Researcher: The target is a four helix bundle protein from Prevotella koreensis: MDIFSYRNLRVYQGALLLVTSIYNVVKCFPIEERYALSDQLRRAIVSVPSNLAEGLSRYSRKEQLHFMELSYGSLMEVMCQIEISKSLGYINEELFYSIESDIIVIAKQLSGLRKSLQASLNKKE

The starting nanobody, numbered sequentially along its chain, is: EVQLVESGGGLVQAGGSLRLSCVASGITISGRIMAWYRQPPGNERDWVATIKDKHTLYADSVKGRFTVSRDNAKNTLYLQMNSLEPEDTATYYCWDLRSEIWGQGTLVTVSS

Predicted complex (target, then binder):
Amino acid sequence: MDIFSYRNLRVYQGALLLVTSIYNVVKCFPIEERYALSDQLRRAIVSVPSNLAEGLSRYSRKEQLHFMELSYGSLMEVMCQIEISKSLGYINEELFYSIESDIIVIAKQLSGLRKSLQASLNKKE
Amino acid sequence: EVQLVESGGGLVQAGGSLRLSCVASGITISGRIMAWYRQPPGNERDWVATIKDKHTLYADSVKGRFTVSRDNAKNTLYLQMNSLEPEDTATYYCWDLRSEIWGQGTLVTVSS
Repeated sequence: MDIFSYRNLRVYQGALLLVTSIYNVVKCFPIEERYALSDQLRRAIVSVPSNLAEGLSRYSRKEQLHFMELSYGSLMEVMCQIEISKSLGYINEELFYSIESDIIVIAKQLSGLRKSLQASLNKKE
Repeated sequence: EVQLVESGGGLVQAGGSLRLSCVASGITISGRIMAWYRQPPGNERDWVATIKDKHTLYADSVKGRFTVSRDNAKNTLYLQMNSLEPEDTATYYCWDLRSEIWGQGTLVTVSS
């Protein structure tokens, strides 16, 4: 039995590497953001894979779906905060597009996982 | 148009080494999350390794034996496979997260 089965998911692998991207980005933010936007971004992005791992460890499909919803919400929070970062001039358009493109694909993967879990519930009768 | 073309597969004896290449066109691989997967005969596609810049992740079954890397100047992703075992026999695919494109695959056969 593989108690860390979430490690094999594309969405989890992508989320982990997106964490590293966000951490590198916030290193360049002004020091006054250390306990503000930088801190919020780090917390939100870490929550994406964290909620995936927690949800996939749950026995109940209802709980699994709940944590997928939380993971998705954290990803949307990251997208908002990246938009704020661009508006404040902390990241340029090229970096913004790169992060946005990765977020879009991971969001699609989360939605697909949710759809798969929901279909499993419906087939169970 | 995005294309990924794998090469470097072949027949190798157990304990041997191979280096796979994945040449990308239509994208610049720098800064992208990219991965290697493999499909053993008659089985599902399994994750092998993922890379973004200098950061790498490996499946437990290949950790310490395989190394994923890239050459941005050649727009090429590599998988160095050492200490090969018969269980590594599979078609190996490269994959790009952003485009969601797979390559056509390259067959690796490890004989005992």

Where do they meet?

Modeller: Mainly on two helical stretches of the target, R7 to N24 and S98 to Q109. The nanobody's CDR2 and framework face the first, and CDR3 reaches the second. All structures and effects here are computed, not measured.

Researcher: What do I51Y and W95D do together?

Modeller: Predicted binding is much weaker. I51 in CDR2 only grazes the target's L17, while W95 in CDR3 rests against its R10. Losing that ring may hurt, but the mutant has no reliable pose to show it.

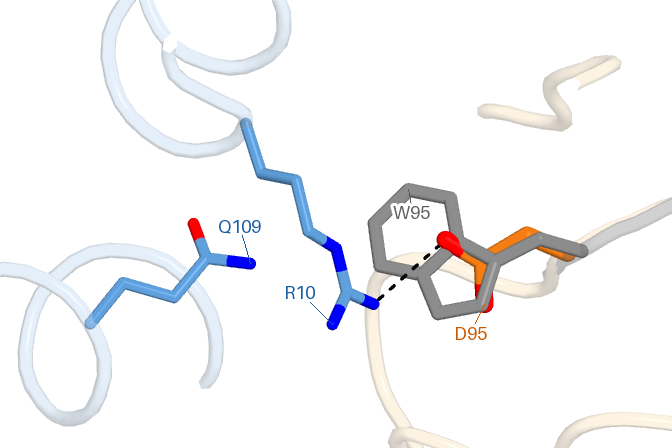
W95D near target R10 and Q109, with the old side chain gray, the new one orange and target residues blue. In every panel, a dashed line is a polar contact in that particular model; the text follows the consensus of the predictions, so the two can differ.

Researcher: And I33L with T50A?

Modeller: They are predicted to impair binding. I33 in CDR1 and T50 in CDR2 both touch target L17. Reshaping one and shortening the other could loosen that fit, though the mutant's placement is uncertain.

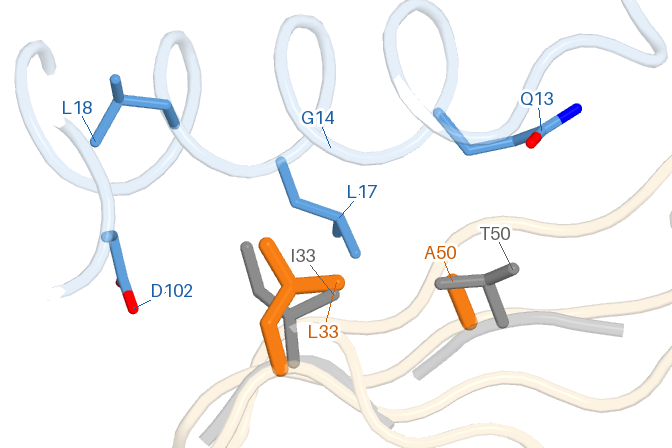
I33L and T50A near target Q13, G14 and L17.

Researcher: What about I33Q with W95Y?

Modeller: This mutant is far inferior by the score and has no dependable pose. It puts a polar amide beside the target's greasy L17 and changes the ring against its R10; either could be responsible.

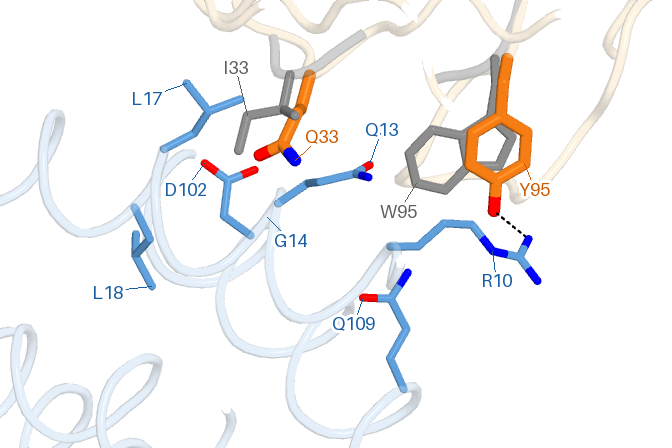
I33Q and W95Y near target R10 and L17.

Researcher: K52M, in CDR2?

Modeller: Expect a much weaker binder. K52 touches target L17 and hydrogen-bonds to S21. Methionine keeps the length without the polar tip, which may matter, but no clear pose emerges.

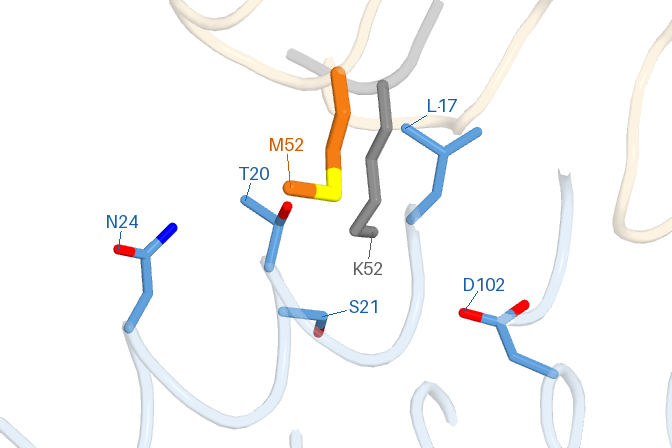
K52M near target L17, T20 and S21.

Researcher: L57R, in the same loop?

Modeller: It is predicted to improve binding, and becomes the current lead. Leucine lies against target Q13, L16 and L17. Arginine keeps both leucine contacts and hydrogen-bonds to Q13, so its long stem and polar tip seem to suit this mixed patch. The nanobody's T50 also bonds to Q13, while its Y37 gives up that bond and joins W47 in bonding to target N8.

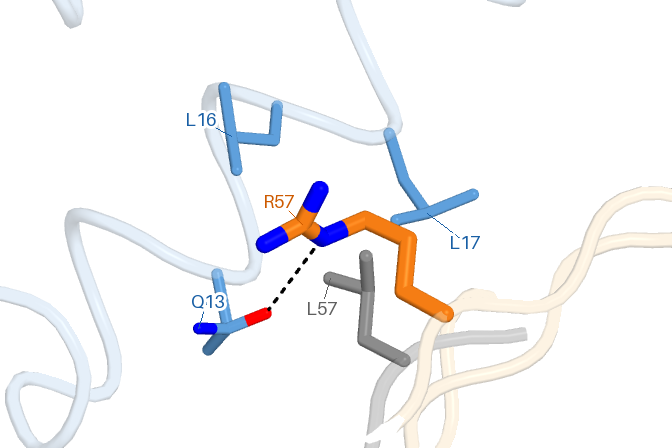
L57R near target Q13, L16 and L17.

Researcher: With R57 in place, how do R98K and E100S fare in CDR3?

Modeller: Predicted binding is far weaker, with no trustworthy pose. R98 hydrogen-bonds to target S98, touches S101 and forms a salt bridge with D102; E100 meets target V105 and bonds to Q109. The shorter replacements may not reach those partners.

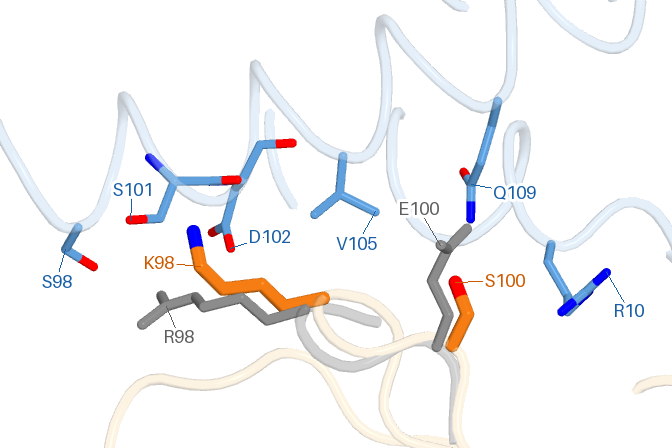
R98K and E100S laid onto the earlier pose, near target S98, D102 and Q109.

Researcher: R57Y with R98M?

Modeller: The pair is predicted to impair binding severely. The mutant cannot be placed confidently, but methionine cannot form a salt bridge with target D102, and tyrosine may miss arginine's bond to target Q13.

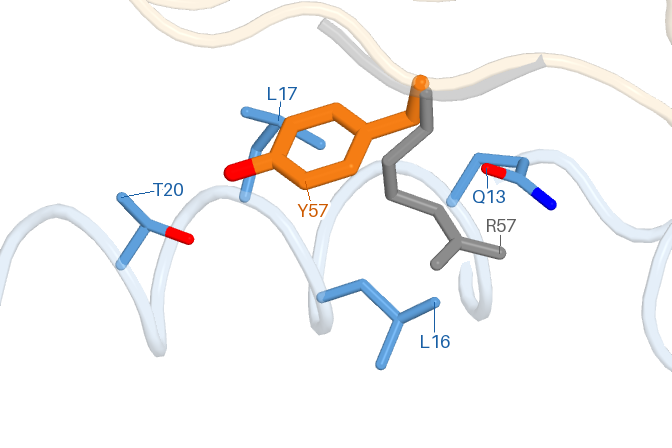
R57Y laid onto the earlier pose, near target Q13, L16 and L17.

Researcher: What does L97Q do in CDR3?

Modeller: It is inferior by the score. L97 nestles among target G14, D102, V105 and I106, whereas glutamine keeps only V105. The nanobody's I33 gains contact with G14 and its K52 a salt bridge to D102, apparently too little to offset the lost nonpolar fit.

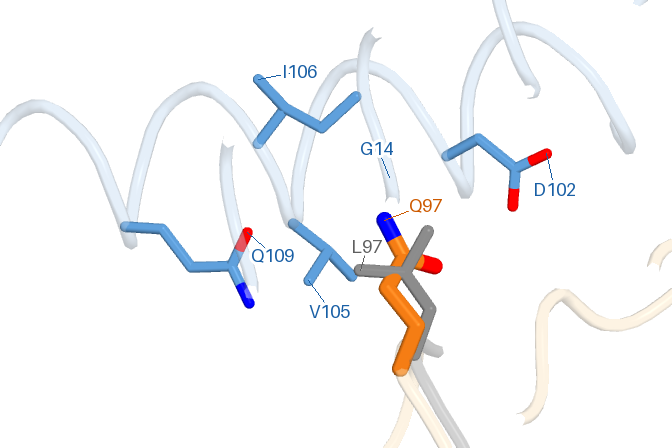
L97Q near target G14, D102, V105 and I106.

Researcher: And L97V with R98Y?

Modeller: This is expected to be a far weaker binder, and its pose is unresolved. Valine may underfill leucine's niche, while tyrosine lacks the charge that pairs with target D102.

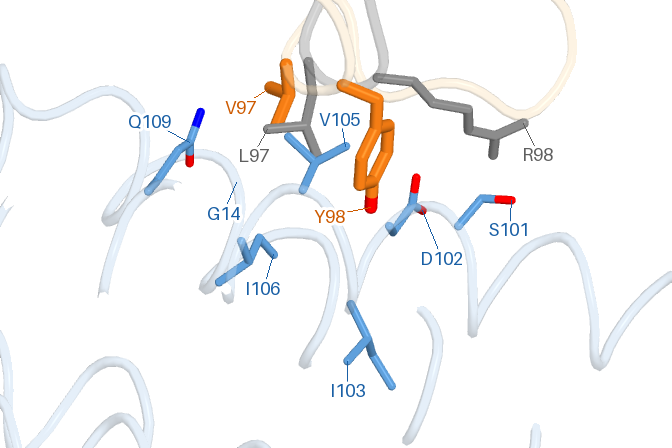
L97V and R98Y laid onto the earlier pose, near target G14, D102 and V105.

Researcher: R57E with L97R?

Modeller: Predicted binding is much weaker, without a credible pose. One mutation reverses the charge beside target Q13, and the other brings charge toward its nonpolar V105 and I106. Their effects cannot be separated.

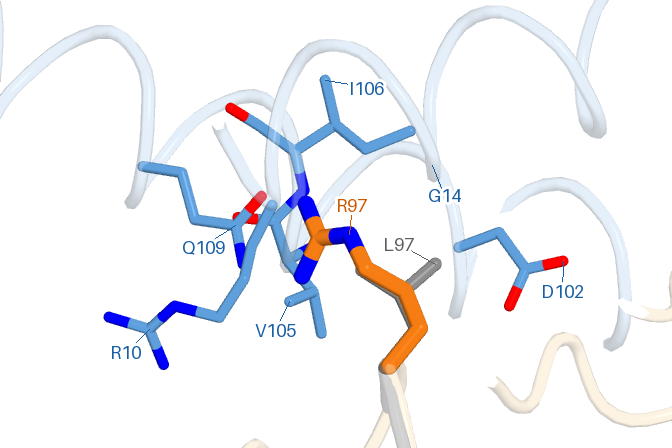
L97R laid onto the earlier pose, near target G14, V105 and I106.

Researcher: R98H alone?

Modeller: It is predicted to impair binding greatly. No firm pose results, but histidine is shorter and mostly neutral, so it probably cannot bridge target S98 and D102 as arginine does.

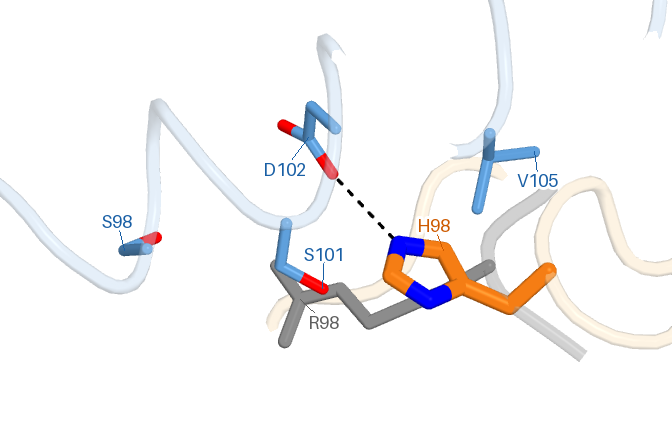
R98H near target S98, S101 and D102.

Researcher: T50V with K52Q?

Modeller: The mutant is far inferior by the score. Valine lacks the hydroxyl that T50 offers target Q13, and glutamine replaces the lysine lying against target L17 and S21. With the pose uncertain, the cause stays open.

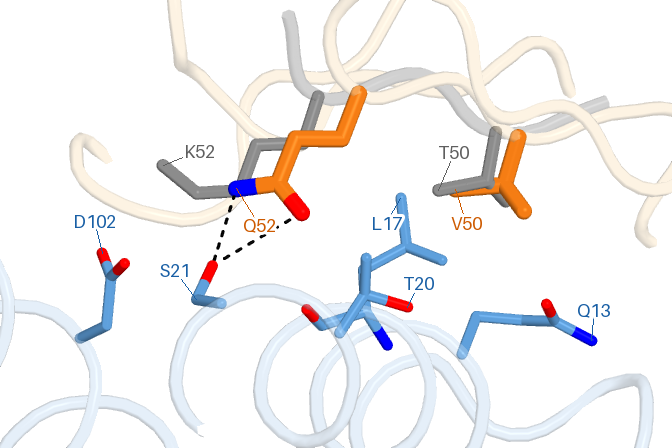
T50V and K52Q near target Q13, L17 and S21.

Researcher: K52N with K54L, both in CDR2?

Modeller: Predicted binding is stronger, making this the current lead. N52 gives up target S21 but still touches L17, and hydrogen-bonds to its backbone and to T20. L54 reaches target N24, where K54 has no steady contact, although the nanobody's H55 loses its bond to N24. A short amide and added nonpolar contact may both help.

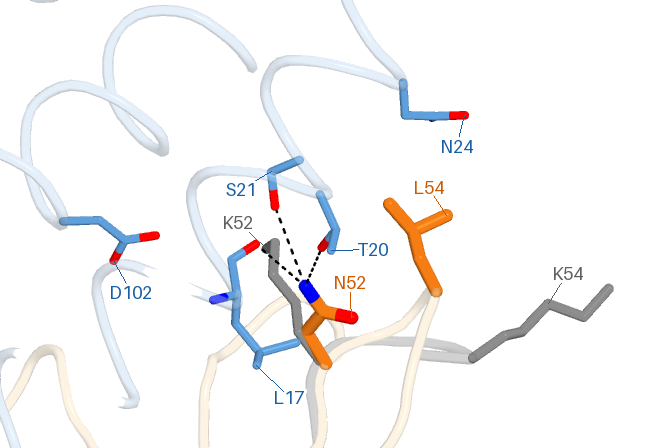
K52N and K54L near target L17, T20 and N24.

Researcher: Keeping those, what about L97K?

Modeller: Expect a much weaker binder, with no settled pose. Although target D102 is close, lysine's charge probably suits the niche by G14, V105 and I106 poorly.

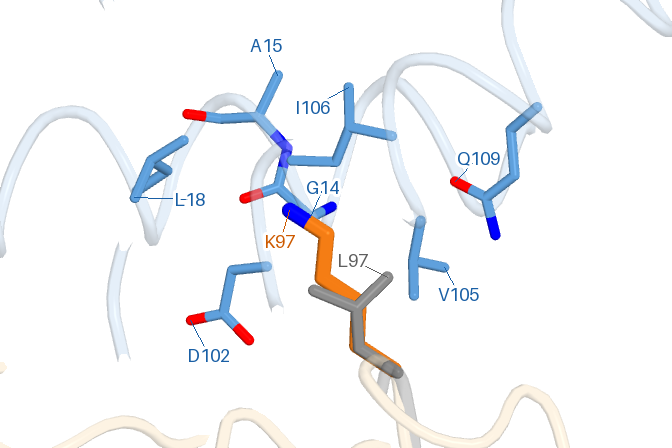
L97K laid onto the earlier pose, near target G14, D102, V105 and I106.

Researcher: T50H with R98K?

Modeller: Together they are predicted to impair binding sharply, and the pose is unreliable. Histidine may crowd target Q13 and L17. Lysine keeps the charge facing target D102 but lacks arginine's broad hydrogen-bonding head.

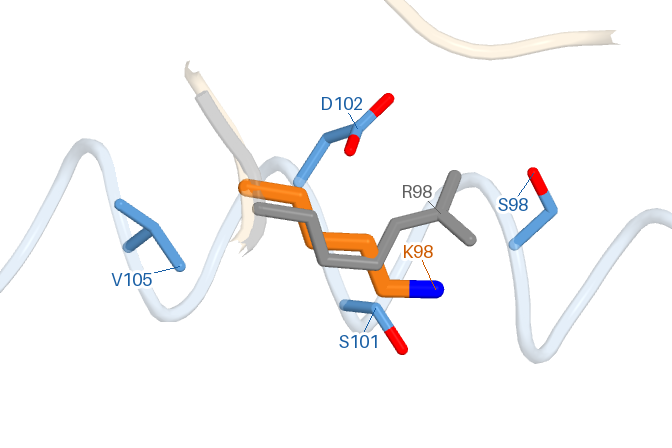
R98K laid onto the earlier pose, near target S98, S101 and D102.

Researcher: H55L with W95F?

Modeller: This mutant is superior by the score and becomes the current lead. H55 touches target T20; leucine adds L17, and the neighbouring L54 now meets T20 too. F95 keeps a ring against target R10. The broader nonpolar contact may outweigh T50 losing its bond to target Q13 and L97 losing target D102 and I106, though neither mutation is isolated.

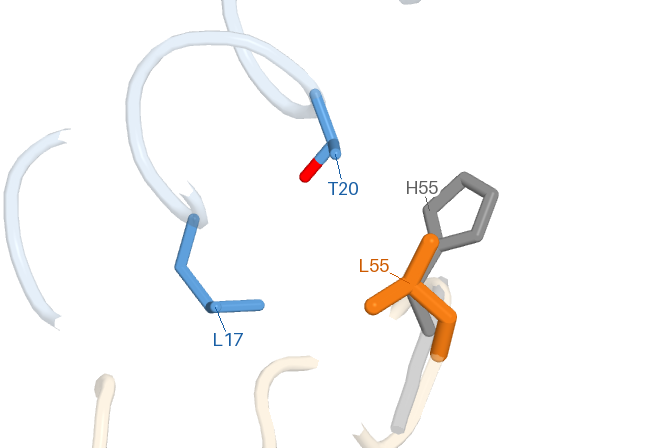
H55L near target L17 and T20.

Researcher: From there, I33A with F95L?

Modeller: Predicted binding is far weaker. A33 still touches target L17, and L95 target R10. However, Y37 loses target R10, while T50 loses L17 and N52 its bond to that backbone. The smaller side chains seem to unsettle their neighbours, despite new contacts from W47 to target R7 and T50 to target Q13.

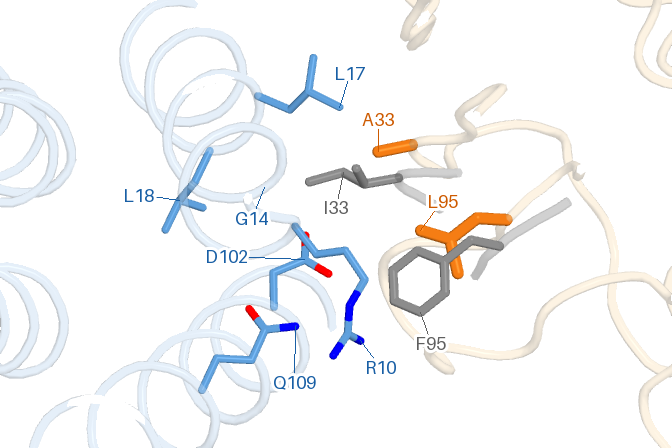
I33A and F95L near target R10 and L17.

Researcher: L55F with E100G?

Modeller: The result is expected to be a much weaker binder, with no convincing pose. Phenylalanine may be too bulky against target L17 and T20, and glycine has no side chain to meet target V105 and Q109.

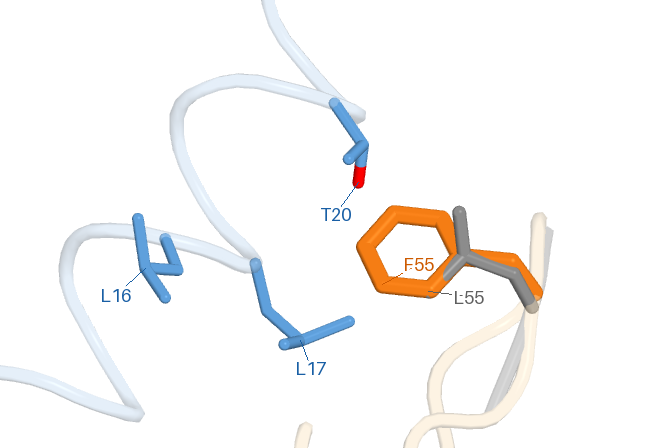
L55F laid onto the earlier pose, near target L16, L17 and T20.

Researcher: I51Y with R98H?

Modeller: They are predicted to impair binding. Y51, like isoleucine, only brushes target L17. H98 touches target V105 but loses arginine's links to S98, S101 and D102, a likely cost. N52 also loses both hydrogen bonds and L54 its contact with target T20. I33 gains contact with target D102 and V105, and framework R45 bonds to target N8, apparently without compensating.

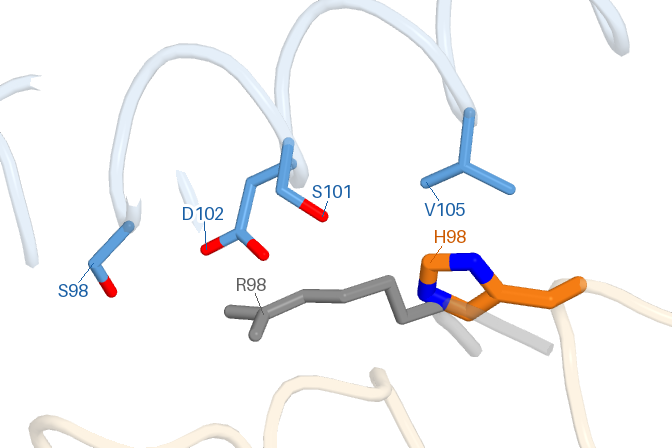
R98H near target S98, S101, D102 and V105.

Researcher: Which design is best overall?

Modeller: The one carrying K52N, K54L, H55L, L57R and W95F. It is far superior to the start by the score, with a confidently predicted interface: EVQLVESGGGLVQAGGSLRLSCVASGITISGRIMAWYRQPPGNERDWVATINDLLTRYADSVKGRFTVSRDNAKNTLYLQMNSLEPEDTATYYCFDLRSEIWGQGTLVTVSS

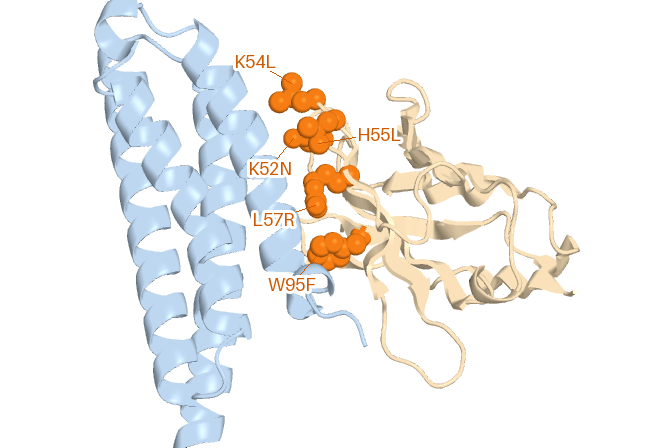
The final complex, with the target pale blue, the nanobody pale orange and side chains that differ from the start as orange spheres.

Researcher: So what does this target want from a binder?

Modeller: The predictions favor nonpolar cover around target L17 and T20, supplied by I33, T50, L54 and L55, with polar groups where they can bond: N52 to the L17 backbone and T20, and R57 to Q13. Target R10 is met by the nanobody's aromatic Y37, F95 and W102, and target R7 pairs with its D60.

On the other helix, they favor leucine at binder position 97 against target G14 and V105, arginine at 98 for target S98 and D102, and E100 reaching target Q109. Avoid polar or charged residues at 97, replacing R98, and methionine at 52. Shrinking I33 or E100, or losing the ring at 95, also looks unfavorable, though that evidence comes only from paired mutations.